Student: The target is a stress-response A/B barrel domain-containing protein from Paenibacillus.

Target sequence: MSTSKEWIRHMVIFDLKHPQGSSEAAAFLEDGERILTSIPYVRQFAASGQISLKNDYQYVFTMDFKDEEDYRLYNEHSSHASFVKERWESEVSRFLEIDFRVPAGASS

Starting binder sequence: SEEESEKAKEFRRMFKIALRRFKRQLKRVLEHQKKKKKDGDENEEEFFELLMQAIQNFIEQFILILRYFLAD

All structures and binding outcomes here come from computed models of the complex, not from measurements.

What happens with the binder mutations Arg13Glu, Met14Leu and His32Phe?

Tutor: Arg13 has no stable contact, Met14 rests against target Leu53, and His32 against target Pro19. The variant ranks worse. Leu14 adds target Lys54 and Phe32 adds target Ser22 and Glu24, but binder Glu10 loses its salt bridge to Lys54. No single mutation can be blamed.

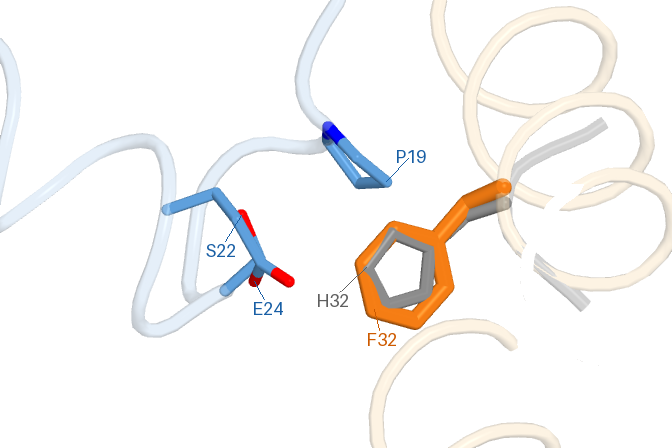
His32Phe beside target Pro19, Ser22 and Glu24, with the old side chain gray, the new one orange and target residues blue. Only one of the repeated predictions is pictured each time, with dashes for its possible hydrogen bonds; the description keeps to bonds found in a majority of the models.

Student: And His32Phe with Gln25Asn?

Tutor: Gln25 lies against target Pro19 and Gln20, hydrogen bonding to the latter's backbone. Predicted affinity decreases. Asn25 keeps the bond but loses the packing, while Phe32 stays on Pro19. The shorter asparagine may cover this loop less well.

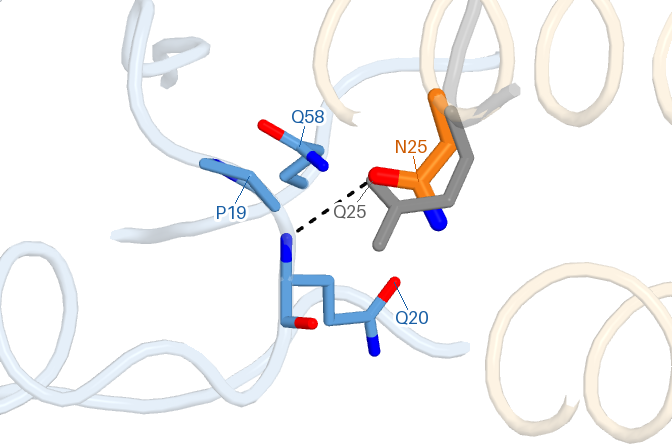
Gln25Asn near target Pro19, Gln20 and Gln58.

Student: What about Met14Leu, Arg24Phe and Tyr68Met?

Tutor: Besides Met14 on target Leu53, this involves Arg24, which forms a salt bridge with target Asp56 near target Arg94, and Tyr68, which grazes target Lys54. The variant ranks about the same and is not kept. Leu14 again adds Lys54, Met68 grazes Leu53, and Phe24 hardly reaches Asp56. Relieving repulsion from Arg94 may offset the lost bridge.

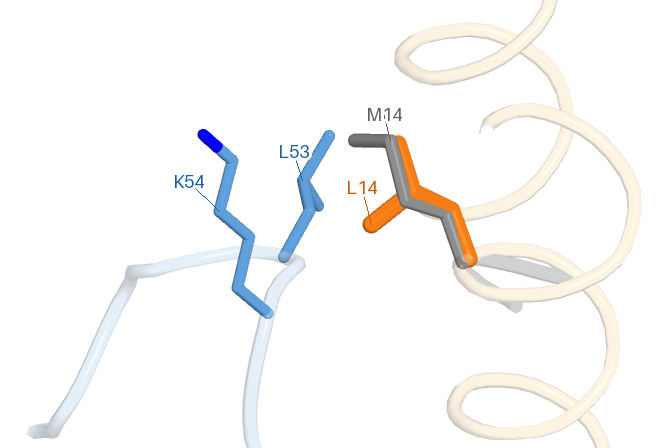
Met14Leu with target Leu53 and Lys54.

Student: How do Ile17Leu, His32Pro and Asn57His fare?

Tutor: Ile17 lies along target Lys54, Asn55 and Asp56, His32 meets target Pro19, and Asn57 brushes target Gln20. The predicted loss is large, and the binder cannot be placed reliably enough to read contacts. Proline disrupting the first helix is a plausible cause.

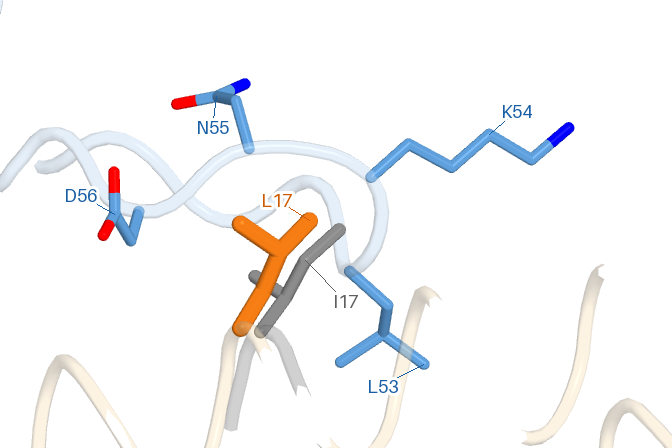
Ile17Leu near target Leu53 through Asp56.

Student: What comes of Met14Leu, Arg28Thr and Asn57Asp?

Tutor: Met14 and Asn57 sit as before. Arg28 forms a salt bridge with target Asp15, bonds to the backbone of target Leu16, and lies along target Lys17 through Pro19. This variant ranks better and becomes the parent sequence. Thr28 keeps only target His18 and Pro19, Leu14 adds target Lys54, and Asp57 has no stable contact. Binder Gln25 leaves Pro19 and shifts its bond off the backbone of target Gln20, though still to that residue. With so much lost, the contacts do not explain the gain.

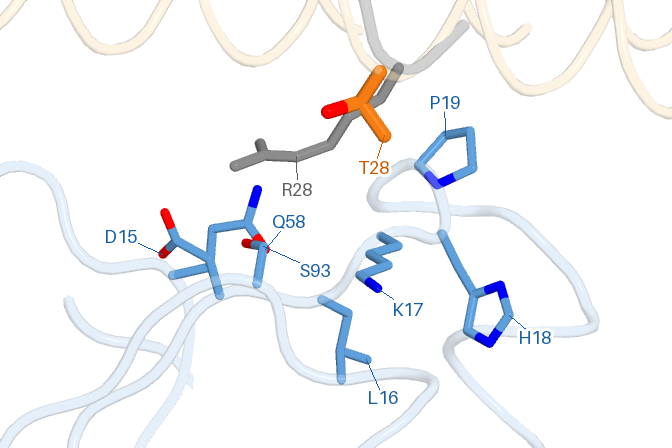
Arg28Thr beside target Asp15 through Pro19.

Student: And Leu30Phe with Gln61Arg?

Tutor: Leu30 has no lasting contact, and Gln61, on the second helix, just reaches target Leu53. Predicted affinity increases, so both mutations carry forward. Arg61 leans on Leu53 and hydrogen bonds to the backbones of target Ser52 and Asn55, while binder Arg21 gains a bond to target Gln20. Phe30 stays off the interface, so the likelier contributor is arginine, whose long side chain can deliver donors to loop carbonyls.

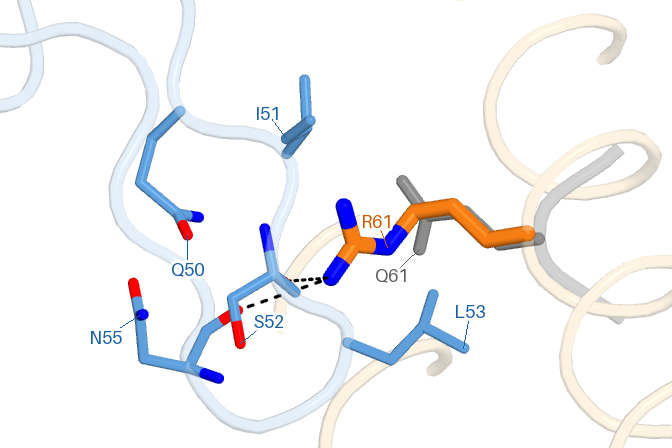
Gln61Arg near target Ser52, Leu53 and Asn55.

Student: What do Arg13Lys and Arg20Phe do?

Tutor: Arg13 skims target Lys54, and Arg20 forms a salt bridge with target Asp56. The variant is predicted to bind worse. Lys13 holds no contact and Phe20 only grazes Asp56, suggesting that the lost charge pair matters.

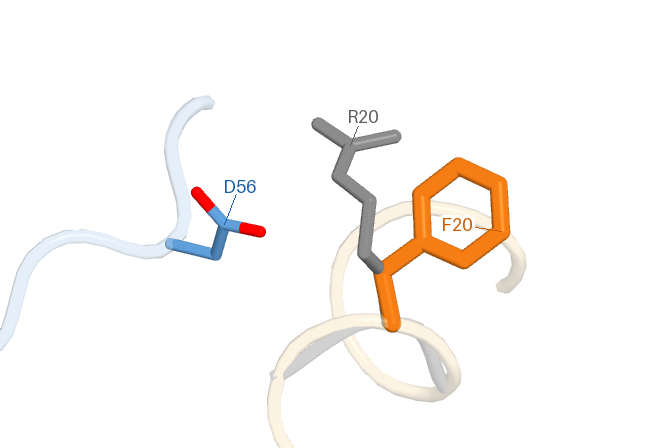
Arg20Phe with target Asp56.

Student: How about His32Asn and Arg61Ile?

Tutor: In the parent sequence, His32 touches target Pro19 and hydrogen bonds to target Glu24, while Arg61 grips the backbone around target Leu53. The result is a predicted loss. Asn32 keeps only Pro19, and Ile61 scarcely meets Leu53. Lost hydrogen bonds at either position could account for it.

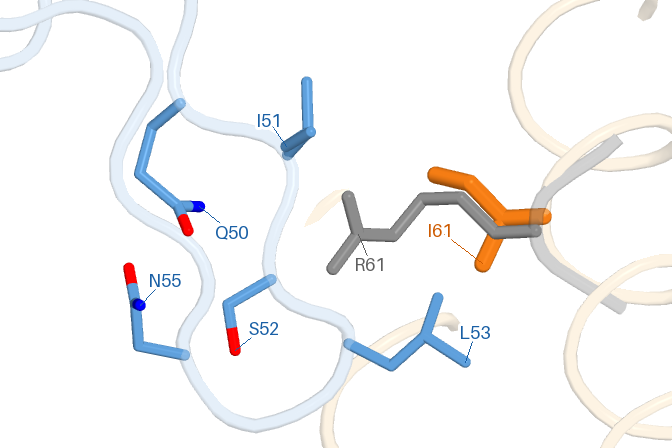
Arg61Ile near target Ser52, Leu53 and Asn55.

Student: What of Arg21Tyr, Arg24Trp and Lys36Tyr?

Tutor: Arg21 rests on target Asp56 and bonds to target Gln20 and the backbone of target Tyr57. Arg24 and Lys36 form salt bridges with target Asp56 and Glu24, respectively. This variant ranks far worse. The aromatics all make hydrogen bonds: Tyr21 to Gln20, Trp24 to the backbone of target Leu16, and Tyr36 to Glu24. Both bridges vanish, however, and removing so much positive charge beside acidic residues is probably costly.

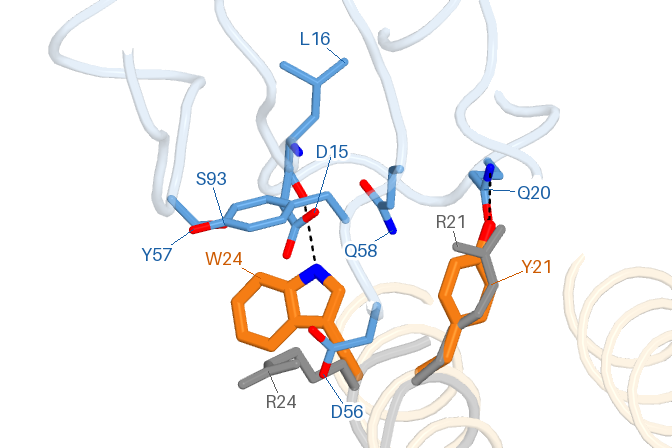
Arg21Tyr and Arg24Trp among target Leu16, Gln20, Asp56, Gln58 and Ser93.

Student: And Leu14Phe plus Gln53Met?

Tutor: Binder Leu14 covers target Leu53 and Lys54, and binder Gln53 brushes target Gln20 and Gly21. Predicted affinity is essentially unchanged, so the parent sequence stays. Phe14 covers the same pair and Met53 settles on Gly21, while binder Arg61 loses its packing against Leu53. Extra bulk seems to offer no net benefit.

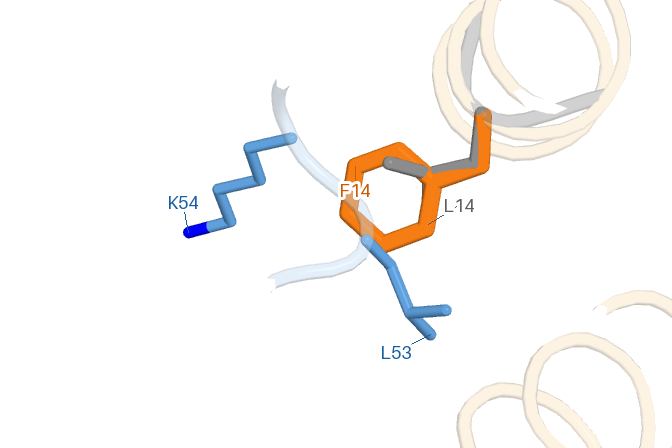
Leu14Phe with target Leu53 and Lys54.

Student: What happens with Val29Tyr and His32Lys?

Tutor: Both original residues touch target Pro19, and His32 also bonds to target Glu24. Predicted affinity decreases sharply. Both replacements keep Pro19, Tyr29 bonds to the backbone of target Gln20, and Lys32 bonds to target His18 and touches Glu24. The contacts give no clear explanation, though tyrosine may be too large here.

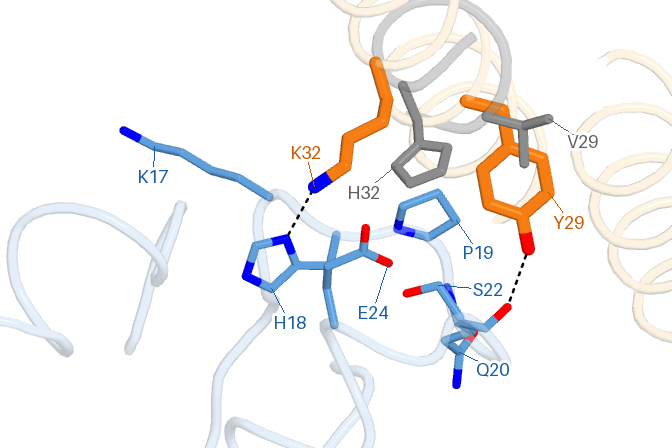
Val29Tyr and His32Lys near target His18, Pro19, Gln20 and Glu24.

Student: How do Ala18Ser, His32Phe and Gln53Ile fare?

Tutor: Ala18 has no stable contact, His32 meets target Pro19 and Glu24, and Gln53 skims target Gln20 and Gly21. This is a predicted gain, giving a new parent sequence. Phe32 lies against Pro19 and Glu24, Ile53 against Gln20, and Ser18 stays clear. Better nonpolar coverage of the loop may help, but His32Phe also appears in two variants that rank worse, so it cannot simply take the credit.

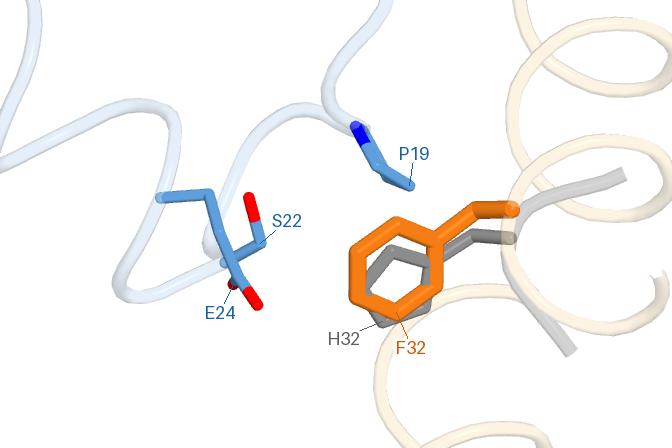
His32Phe with target Pro19, Ser22 and Glu24.

Student: What about Arg21Phe, Ile53Thr and Leu64Val?

Tutor: Arg21 touches target Asp56 and bonds to the backbone of target Tyr57. Ile53 rests on target Gln20, and Leu64 on target Leu53. The variant ranks worse. Phe21 meets target Asp56 and Gln58 without that bond, Thr53 hardly reaches Gln20, and Val64 keeps Leu53. Binder Arg61 also loses its backbone bonds, so weaker polar anchoring is a likely cause.

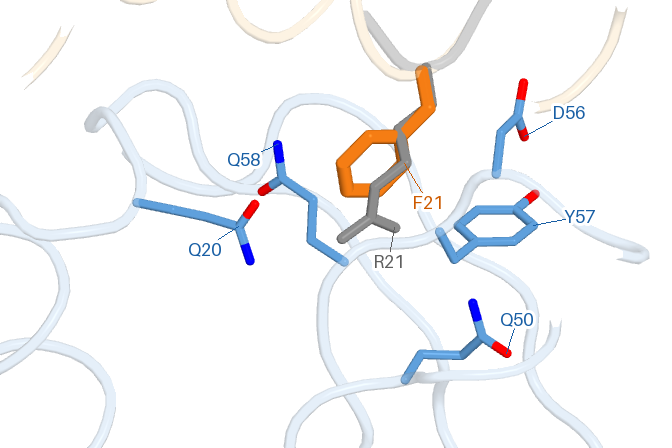
Arg21Phe beside target Asp56, Tyr57 and Gln58.

Student: And Glu10Tyr with Asp57Leu?

Tutor: Glu10 only grazes target Lys54, as Asp57 does target Gln20. The variant is predicted to bind worse. Tyr10 rests on Lys54 and hydrogen bonds to it, and Leu57 meets Gln20. However, binder Ile53 leaves Gln20 and binder Arg21 loses its bond to target Tyr57, so the new contacts may displace more useful ones.

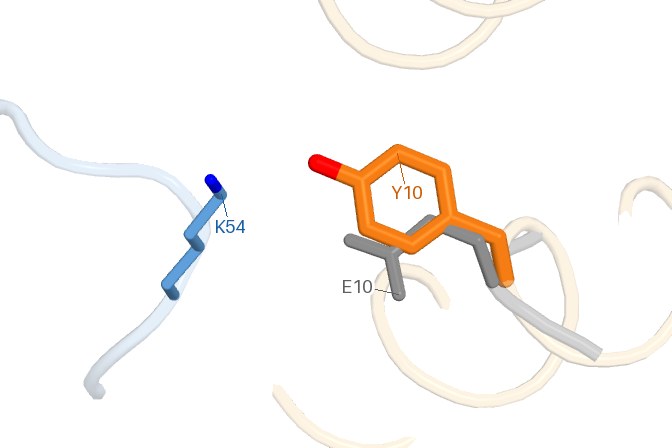
Glu10Tyr with target Lys54.

Student: What do Arg21Ile and Val29Ile do?

Tutor: Arg21 engages target Asp56 and Tyr57, and Val29 sits on target Pro19. There is a large predicted loss. The isoleucines keep Asp56 and Pro19, but the Tyr57 bond disappears. Binder Arg61 also loses target Ser52 and binder Ile53 loses target Gln20, although binder Arg24 gains a bridge to target Asp15. Removing arginine, crowding Pro19, or both may unsettle the interface.

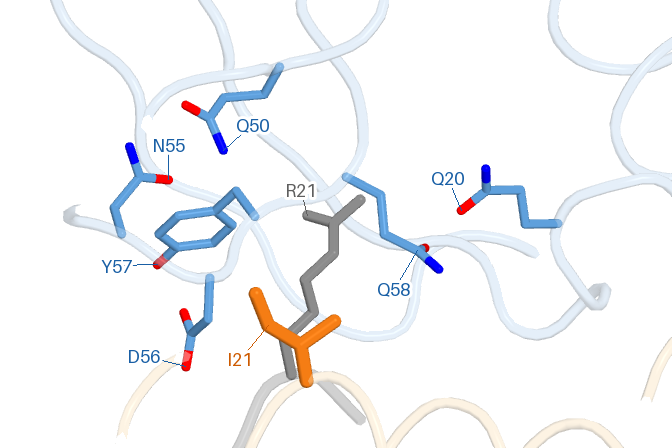
Arg21Ile near target Asn55 through Gln58.

Student: How about Lys38Glu and Leu64Ala?

Tutor: Lys38 has no lasting contact, and Leu64 touches target Leu53. The ranking is about level, and the parent sequence is retained. Glu38 stays clear and Ala64 still meets Leu53, suggesting that position 64 needs little bulk.

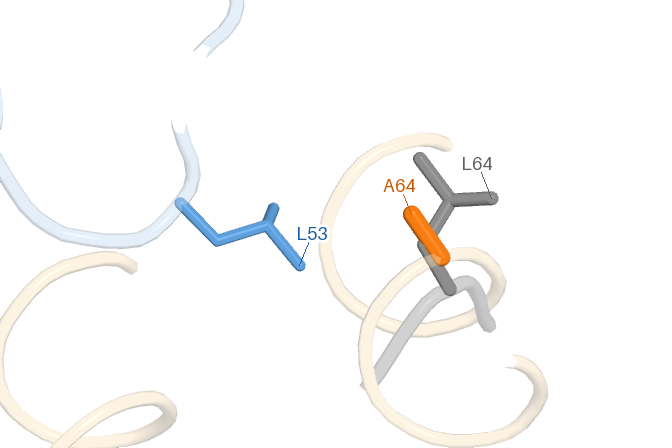
Leu64Ala with target Leu53.

Student: Which design ranks best overall, and what does this target want?

Tutor: The best carries Met14Leu, Ala18Ser, Arg28Thr, Leu30Phe, His32Phe, Gln53Ile, Asn57Asp and Gln61Arg. It ranks far better than the start, with a confidently modeled interface.

Its sequence is: SEEESEKAKEFRRLFKISLRRFKRQLKTVFEFQKKKKKDGDENEEEFFELLMIAIQDFIERFILILRYFLAD

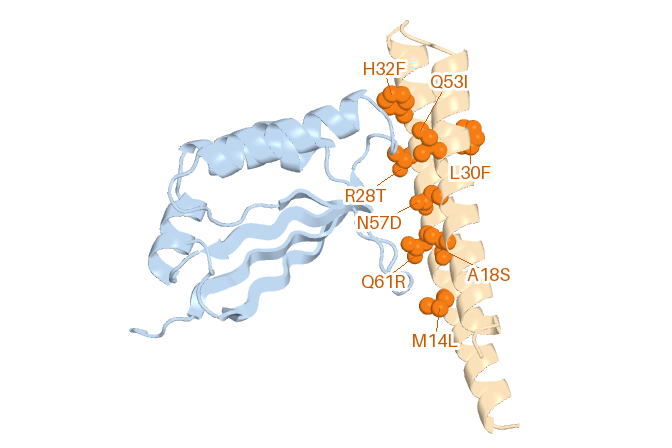
The whole final complex, with the target pale blue, the binder pale orange and side chains that differ from the start as orange spheres.

Tutor: The predictions favor a binder that holds two target loops. Along target Ser52 through Tyr57, they favor arginines at binder positions 21 and 61 for backbone hydrogen bonds, and at 20 to pair with target Asp56. Nonpolar binder residues at 14, 17, 64 and 65 supply packing, with some apparent freedom of size at 14 and 64.

Around target Pro19 and Gln20, the favored binder has compact Thr28 and Val29, hydrogen-bonding Gln25, and nonpolar Phe32, Leu50 and Ile53, with Lys36 pairing with target Glu24.

Since mutations always come in groups, individual preferences remain inferences. Still, the predictions argue against hydrophobic or aromatic replacements for binder Arg20, Arg21 or Arg61, a larger residue at 29, and proline within the first helix. They also caution against adding contacts at the expense of existing backbone hydrogen bonds.